Biochemist: What is the target?

Structural biologist: A surface-adhesin protein E-like domain-containing protein from an unclassified Nitrospira, possibly just one domain of it. The site is mostly a face of strands with adjoining loops, mixing polar and hydrophobic side chains.

Biochemist: The binder is a nanobody, and both chains are numbered sequentially, without an antibody scheme.

The target sequence is: MSFSIRFCRRWPVACGSLFIALLVLSTSPASAEWVEVGTTDEATVYADPATIQRKGDTVKMWHLHNFKTAQTVLKKSYLSSRSQDEYDCTEDRHRARASTSFSGSMGSGKVRSSYSIKGKWEPVPLGTVTHSLWKVACEKQ

The starting nanobody is: QVQLVESGGGLVQAGGSLRLSCAASGSIRYPIAMGWYRQAPGKQRELVAAIDYNGETDYADSVKGRFTLSRDNAKNTVYLQMNSLKPEDTAVYYCNVYTYGQYWGQGTQVTVSS

A model of the two together, with the target as the first chain:
């Protein structure tokens, strides 16, 4: 019995571990589910499936360009950009809706620019990184 | 493939004004900045003015107060209003677009006579 011994010995480590686990979850950065979909001459491109937002036959999803070298615009440099496209899953089309550029890789560091846009619907070319992003957003093979 | 069409160059007397226009077409996703560079004979190409999609601008010191850059985001078009022109503004003016790389127009001549 001996409830006091049970209470002290078993609990301190387990209780501490549970609360520490919650603290670890609260410190996690944004999505850790970046899915590499391809590489261009300038960047490695990642999809973020956790950001998928569906509305009927269209889907919005964020993707990231992680640049191989620093890009300089208006005397500011950046190493990555995170962009949201809208995809038409019934026809192979997409359009730009938002973009944010960052001073660091993989969306880290300072925001260098950020804007919303109402892009025109454009075809998704076969055999491109854009087509791979469309397949992820529309959950197709 | 981005294509840039400049217009509005020409011959003007010192003190006069010109308005340059540049329209970008083709596959323009995530435009970051548009602007104007110029190159006089025997000199290197230099920035004149640039504007990002949020409207933040950068001007060369030599044109501040005389040149005004504006942008029509819906048409992917920038305009350069050039007032109080001087002979030293004589150059070929090139439109530039930054969208995951730089794209250039063929240039438009501006000649300012005294």

Structural biologist: All structures and effects on binding here come from computational prediction, not measurement. Each variant is compared with the template, the best design up to that point.

Biochemist: Does Y100->R, in CDR3, improve the fit to the target?

Structural biologist: No, predicted binding is unchanged. The tyrosine lies against target H65 and F67 and hydrogen-bonds to S83. Arginine loses F67, keeps the others and adds a hydrogen bond to target H63, apparently an even trade. Y100 stays.

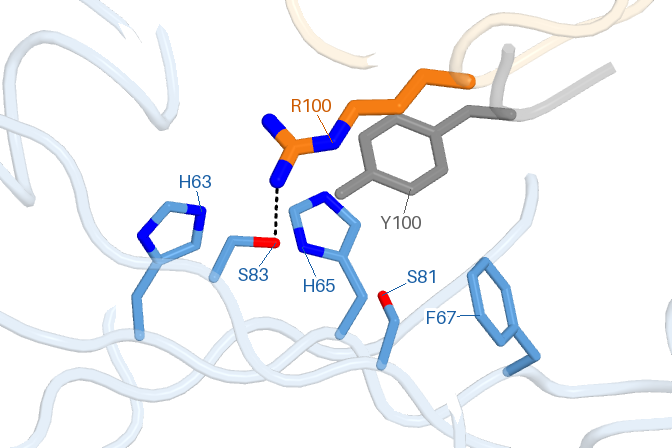
Y100->R near target H63, H65, F67 and S83, with the old side chain gray, the new one orange and target residues blue. Throughout, dashed lines are the polar contacts of just the one model drawn; some don't hold up in repeat predictions, and the text doesn't count them.

Biochemist: How does N54->M, in CDR2, stack up against the template?

Structural biologist: Roughly level in the prediction. Asparagine only grazes target S113, S114 and Y115, and methionine grazes the last two. With so little contact either way, the template keeps N54.

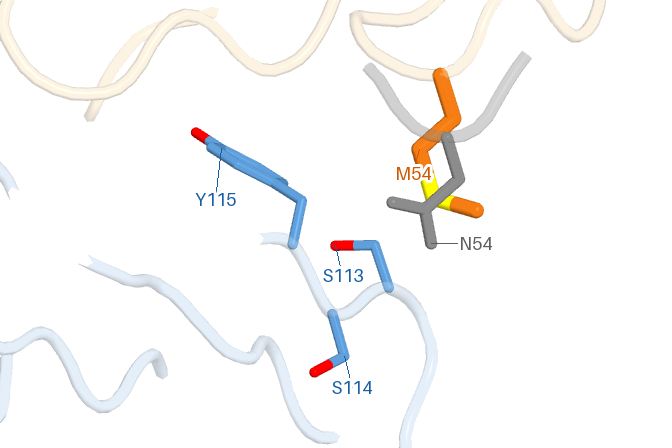
N54->M beside target S113, S114 and Y115.

Biochemist: Would the nanobody bind better or worse after D52->I, in CDR2?

Structural biologist: Worse, the prediction says. Aspartate rests against target L74, which might seem to invite a hydrophobic partner, yet with isoleucine the complex cannot be placed reliably. That leaves no new contacts to interpret, and D52 stays.

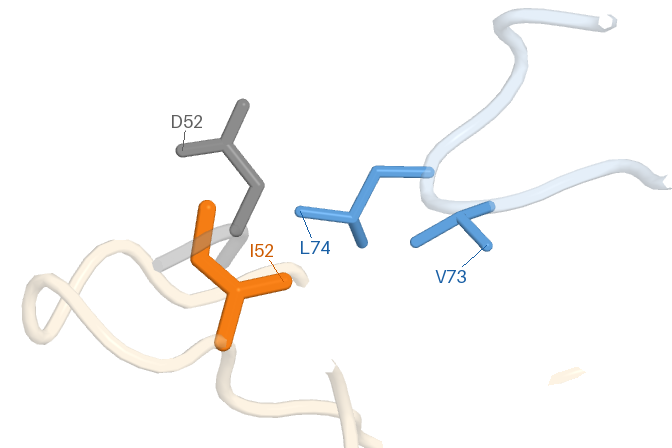
D52->I near target V73 and L74.

Biochemist: Does Y53->F, next door, improve the interface?

Structural biologist: No, computed binding is about the same. Both rings sit against target Y115 and I117, suggesting that the hydroxyl adds little here. The tyrosine is retained.

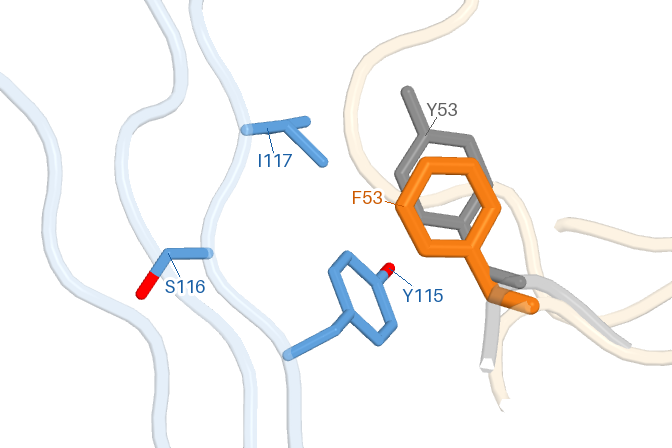
Y53->F beside target Y115, S116 and I117.

Biochemist: How does E56->D, also in CDR2, compare?

Structural biologist: It is predicted to be about level. Either acid forms a salt bridge with target K76, whose flexible side chain can probably accommodate the shorter partner. E56 remains.

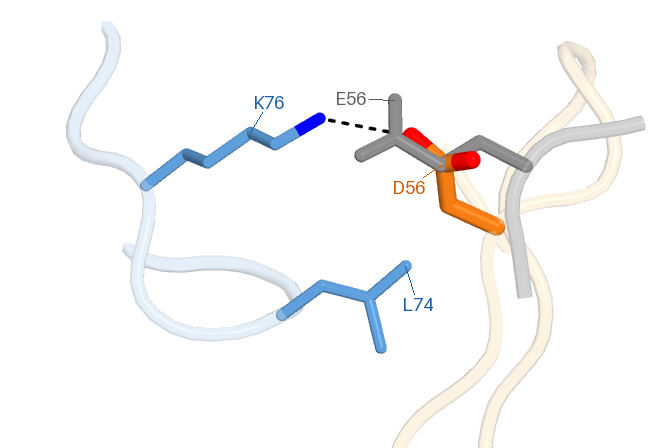
E56->D near target L74 and K76.

Biochemist: Is binding better or worse after I32->R, in CDR1?

Structural biologist: Better, as modelled, and this becomes the template. Isoleucine contacts target V73 and Y78. Arginine keeps Y78 and hydrogen-bonds to target S81 and S99, so its long, polar side chain may suit these serines. Its neighbours adjust too: binder Y30 trades target H63 for A98, binder Y100 trades target F67 for a hydrogen bond to H63, and binder P31 loses its backbone bond to target Y115.

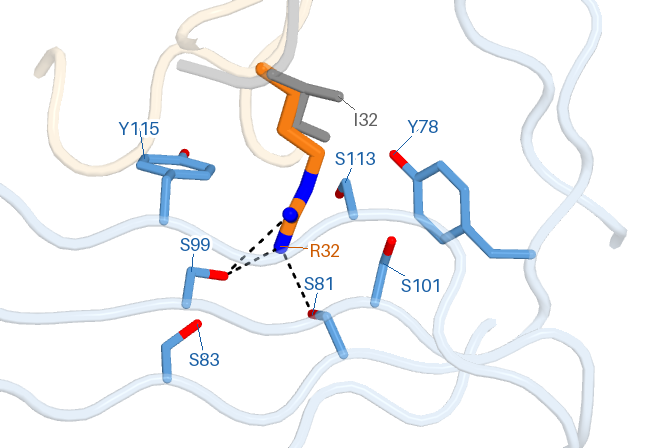
I32->R among target Y78, S81, S99 and Y115.

Biochemist: Does I51->L, in CDR2, improve complementarity?

Structural biologist: No, predicted binding worsens, so I51 stays. Both isomers merely brush target L74, and the effect looks indirect. Binder R32 switches from target S81 to S113, and binder P31 regains its bond to target Y115. Meanwhile binder Y53 loses target I117, and binder N54 loses a hydrogen bond it makes in this template to the target's S114 backbone.

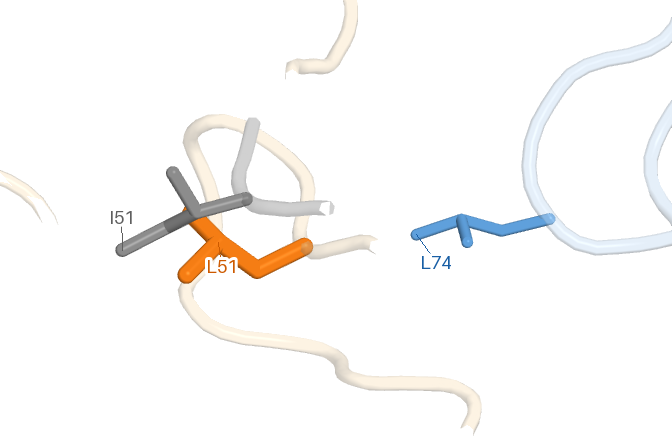
I51->L near target L74.

Biochemist: Where does Y30->K, in CDR1, stand against the template?

Structural biologist: Far behind in the prediction, with no dependable binding arrangement. The tyrosine lies across target S83, D85, A96, A98, S99, Y115 and I117, hydrogen-bonding to D85 and nearby backbone. A flexible, charged lysine probably cannot replace a broad ring on this partly hydrophobic surface. The mutation is dropped.

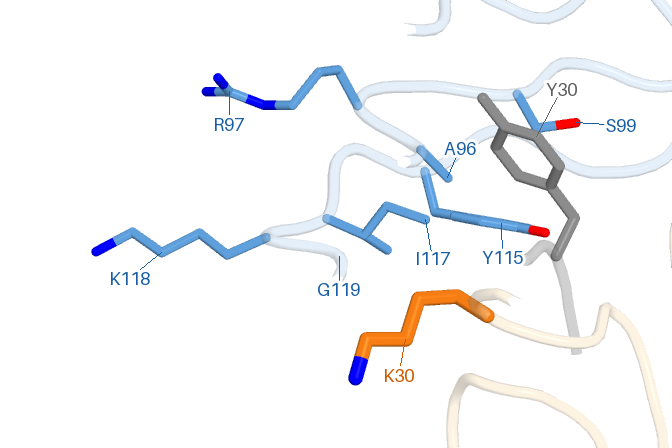
Y30->K near target A96, S99, Y115 and I117.

Biochemist: Would D52->N bind better or worse?

Structural biologist: Worse, by the prediction, so the aspartate stays. Asparagine touches target L74 just as aspartate does. Binder P31 regains its backbone bond to target Y115, but binder N54 loses its bond to target S114. The two side chains are nearly the same shape, so the charge or hydrogen-bonding pattern may help position CDR2.

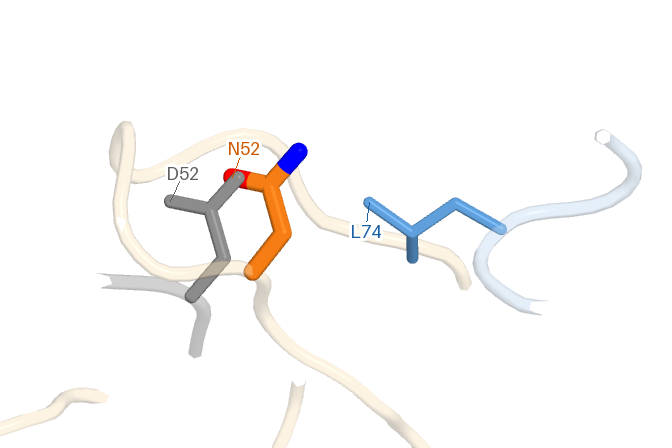
D52->N beside target L74.

Biochemist: Does R32->P improve the fit?

Structural biologist: No, binding is expected to be unchanged, and R32 is kept. Proline gives up the arginine's contacts with target Y78, S81 and S99 and makes no lasting ones itself. Binder Y30 shifts from target Q84, A98 and S99 toward H63, while binder P31 settles against target Y115. The loop seems to compensate, so the arginine's hydrogen bonds do not look essential.

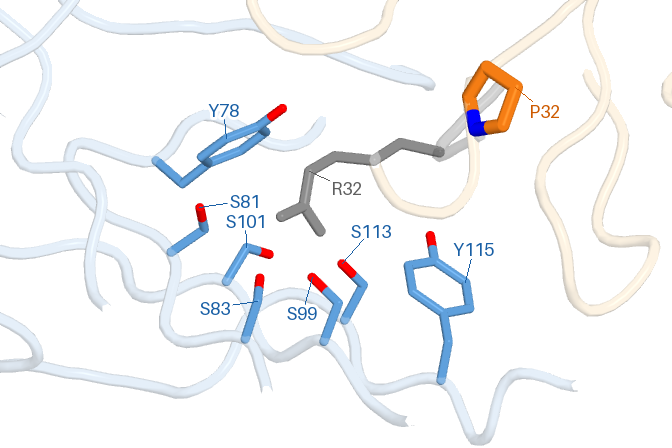
R32->P near target Y78, S81, S99 and Y115.

Biochemist: How does Y30->F stack up?

Structural biologist: Ahead in predicted binding, making it the new template. Phenylalanine sheds the tyrosine's hydrogen bonds and keeps only target S99, Y115 and I117. Binder R32 and Y100 also lose bonds to target S81 and H63, respectively. But CDR2 engages more: binder D52 now touches and hydrogen-bonds to target Y115, and binder Y53 bonds to the target's K118 backbone. Perhaps keeping the ring without its hydroxyl lets the nanobody seat more favorably.

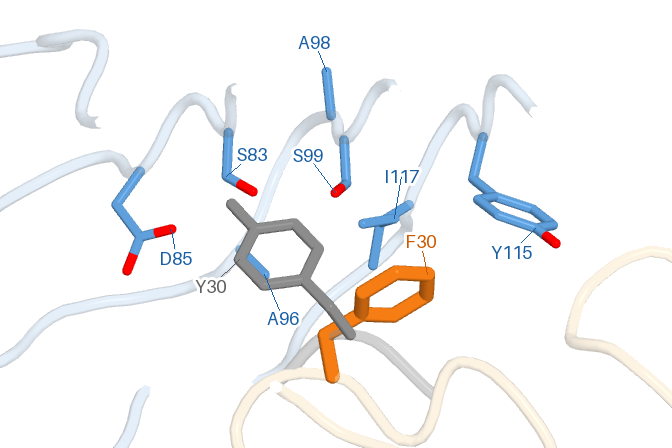
Y30->F among target D85, S99, Y115 and I117.

Biochemist: Better or worse after P31->I, also in CDR1?

Structural biologist: Better, according to the prediction, and it is carried into the template. Neither residue holds a steady contact with the target, and the only gain is binder R29 reaching target A96. Removing proline's backbone constraint might help the loop settle, but the contacts do not really explain the result.

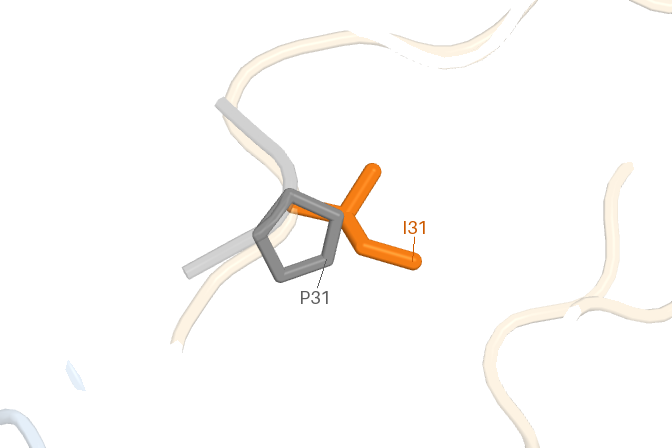
P31->I, with no target residue close enough to be drawn.

Biochemist: Does A33->V, further along CDR1, improve the interface?

Structural biologist: No, modelled binding is unchanged. Alanine hardly reaches target V73, whereas valine sits against it. That small hydrophobic contact is apparently too little to matter, and A33 remains.

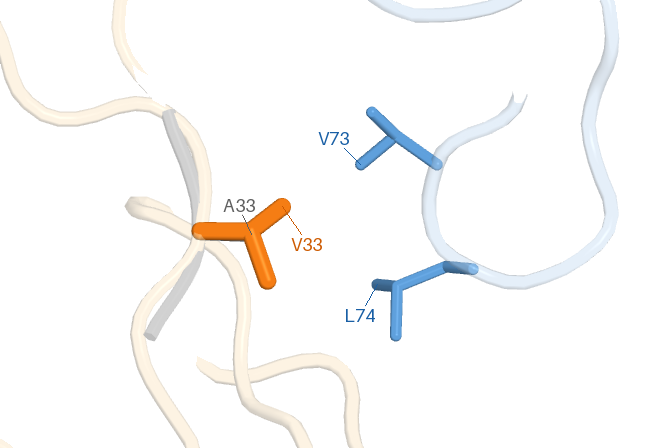
A33->V beside target V73 and L74.

Biochemist: How does D58->E, in CDR2, fare against the template?

Structural biologist: Roughly level, as computed. Aspartate forms a salt bridge with target K75. The longer glutamate loses that pairing but still touches K75 and adds target L74, which may offset the loss. D58 is retained.

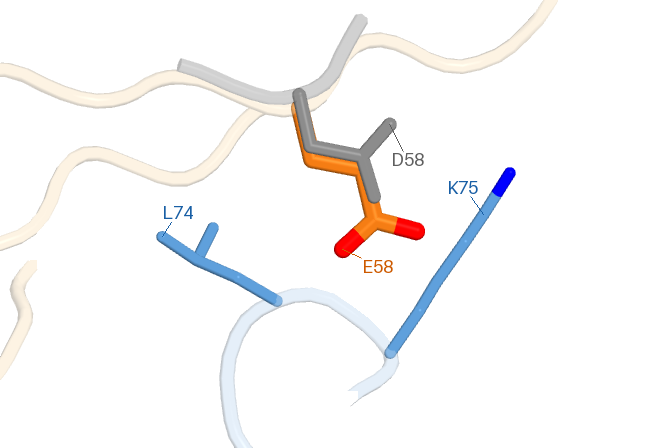
D58->E beside target L74 and K75.

Biochemist: Would Y98->W, in CDR3, bind better or worse?

Structural biologist: Neither, it is predicted to be similar. Tyrosine covers target V73 and hydrogen-bonds to the target's T72 backbone. Tryptophan keeps only V73, so an aromatic ring there may be enough. Y98 stays.

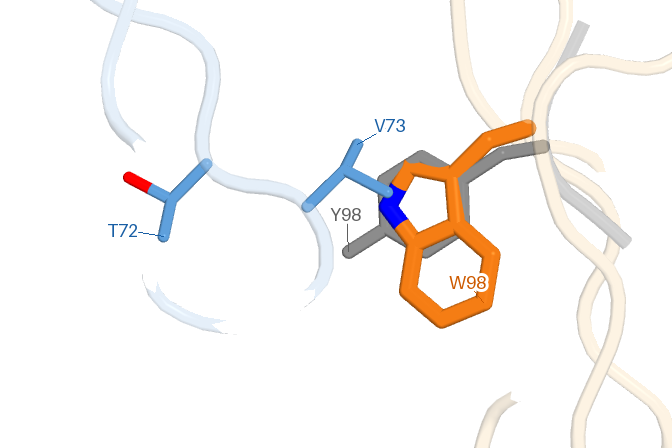
Y98->W beside target T72 and V73.

Biochemist: Does N54->L improve complementarity?

Structural biologist: No, predicted binding worsens sharply, and the variant is discarded. In this template, asparagine hydrogen-bonds to the target's S114 backbone and lies against Y115. Leucine's side chain cannot make that bond, and no trustworthy complex emerges. Methionine was tolerated, but in the starting design, where this position was hardly engaged.

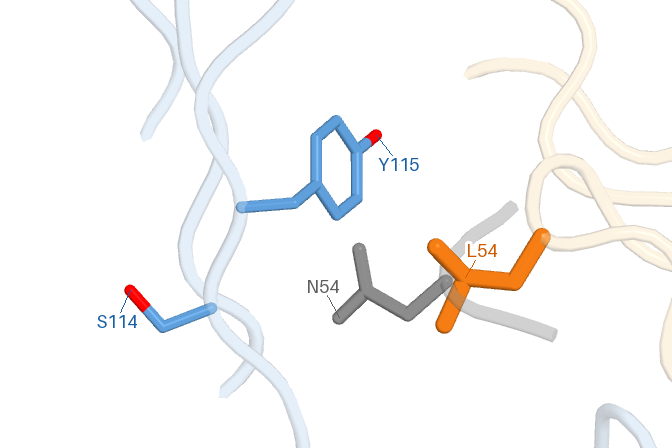
N54->L near target S114 and Y115.

Biochemist: And how does N54->V compare with the template?

Structural biologist: Behind it in the prediction, so N54 stays. Valine keeps target Y115 but loses the S114 bond. Binder R32 also loses target V73 and Y115, and A74 in the binder framework loses its backbone bond to target K120. The asparagine seems to help hold the wider interface in place, though the branching of valine and leucine could also be a problem.

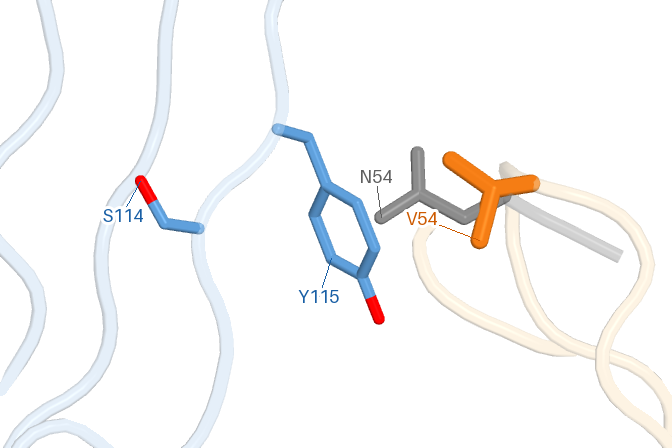
N54->V beside target S114 and Y115.

Biochemist: Would binding be better or worse after D52->G?

Structural biologist: Worse, as predicted, and D52 is kept. Aspartate contacts target L74 and Y115 and hydrogen-bonds to the latter, while glycine only skims L74. Binder E56 picks up a bond to target Y115, but binder R32 loses that ring and binder N54 loses target S114. As with asparagine here, removing the acid appears to unsettle its neighbours.

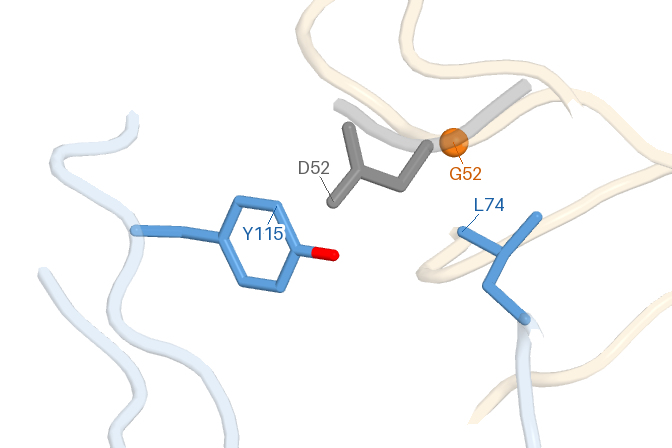
D52->G near target L74 and Y115.

Biochemist: Which design is best overall?

Structural biologist: The one carrying I32->R, Y30->F and P31->I, all in CDR1. It is predicted to bind far better than the start, with a confidently modelled interface.

Its sequence is: QVQLVESGGGLVQAGGSLRLSCAASGSIRFIRAMGWYRQAPGKQRELVAAIDYNGETDYADSVKGRFTLSRDNAKNTVYLQMNSLKPEDTAVYYCNVYTYGQYWGQGTQVTVSS

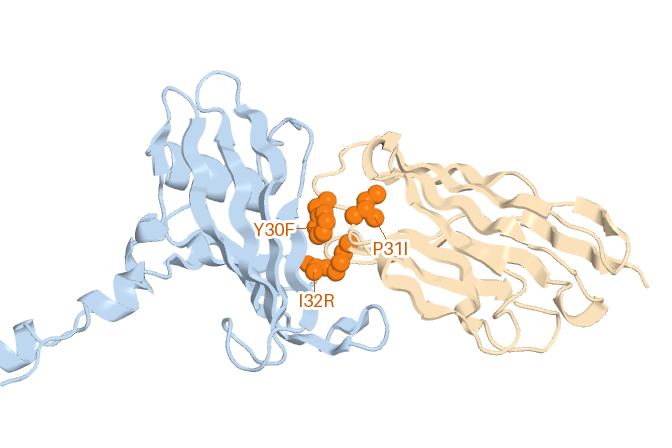
The whole final complex, with the target pale blue, the binder pale orange and side chains that differ from the start as orange spheres.

Biochemist: So what does this target want from a binder?

Structural biologist: The predictions favor an interface built around target Y115 and I117. Aromatic rings at binder 30 and 53 cover that pair, with phenylalanine preferred at 30 and either phenylalanine or tyrosine acceptable at 53. Binder D52 hydrogen-bonds to target Y115, and binder N54 to the target's S114 backbone. In CDR1, isoleucine is favored over proline at 31. Arginine is favored over isoleucine at 32, where it ends up against target V73, Y78 and Y115, though proline did about as well when tried.

The periphery looks more forgiving. Binder 98 takes tyrosine or tryptophan over target V73, binder 100 takes tyrosine or arginine by target H65, and either acid serves at binder 56 and 58, near the target's lysines. Binder R29 forms a salt bridge with target D85, but was never varied.

In the binder, the predictions argue against lysine at 30, leucine at 51, isoleucine, asparagine or glycine at 52, and leucine or valine at 54 once its backbone bond has formed. Around target Y115, they favor keeping the aromatic rings and the short polar side chains beside them.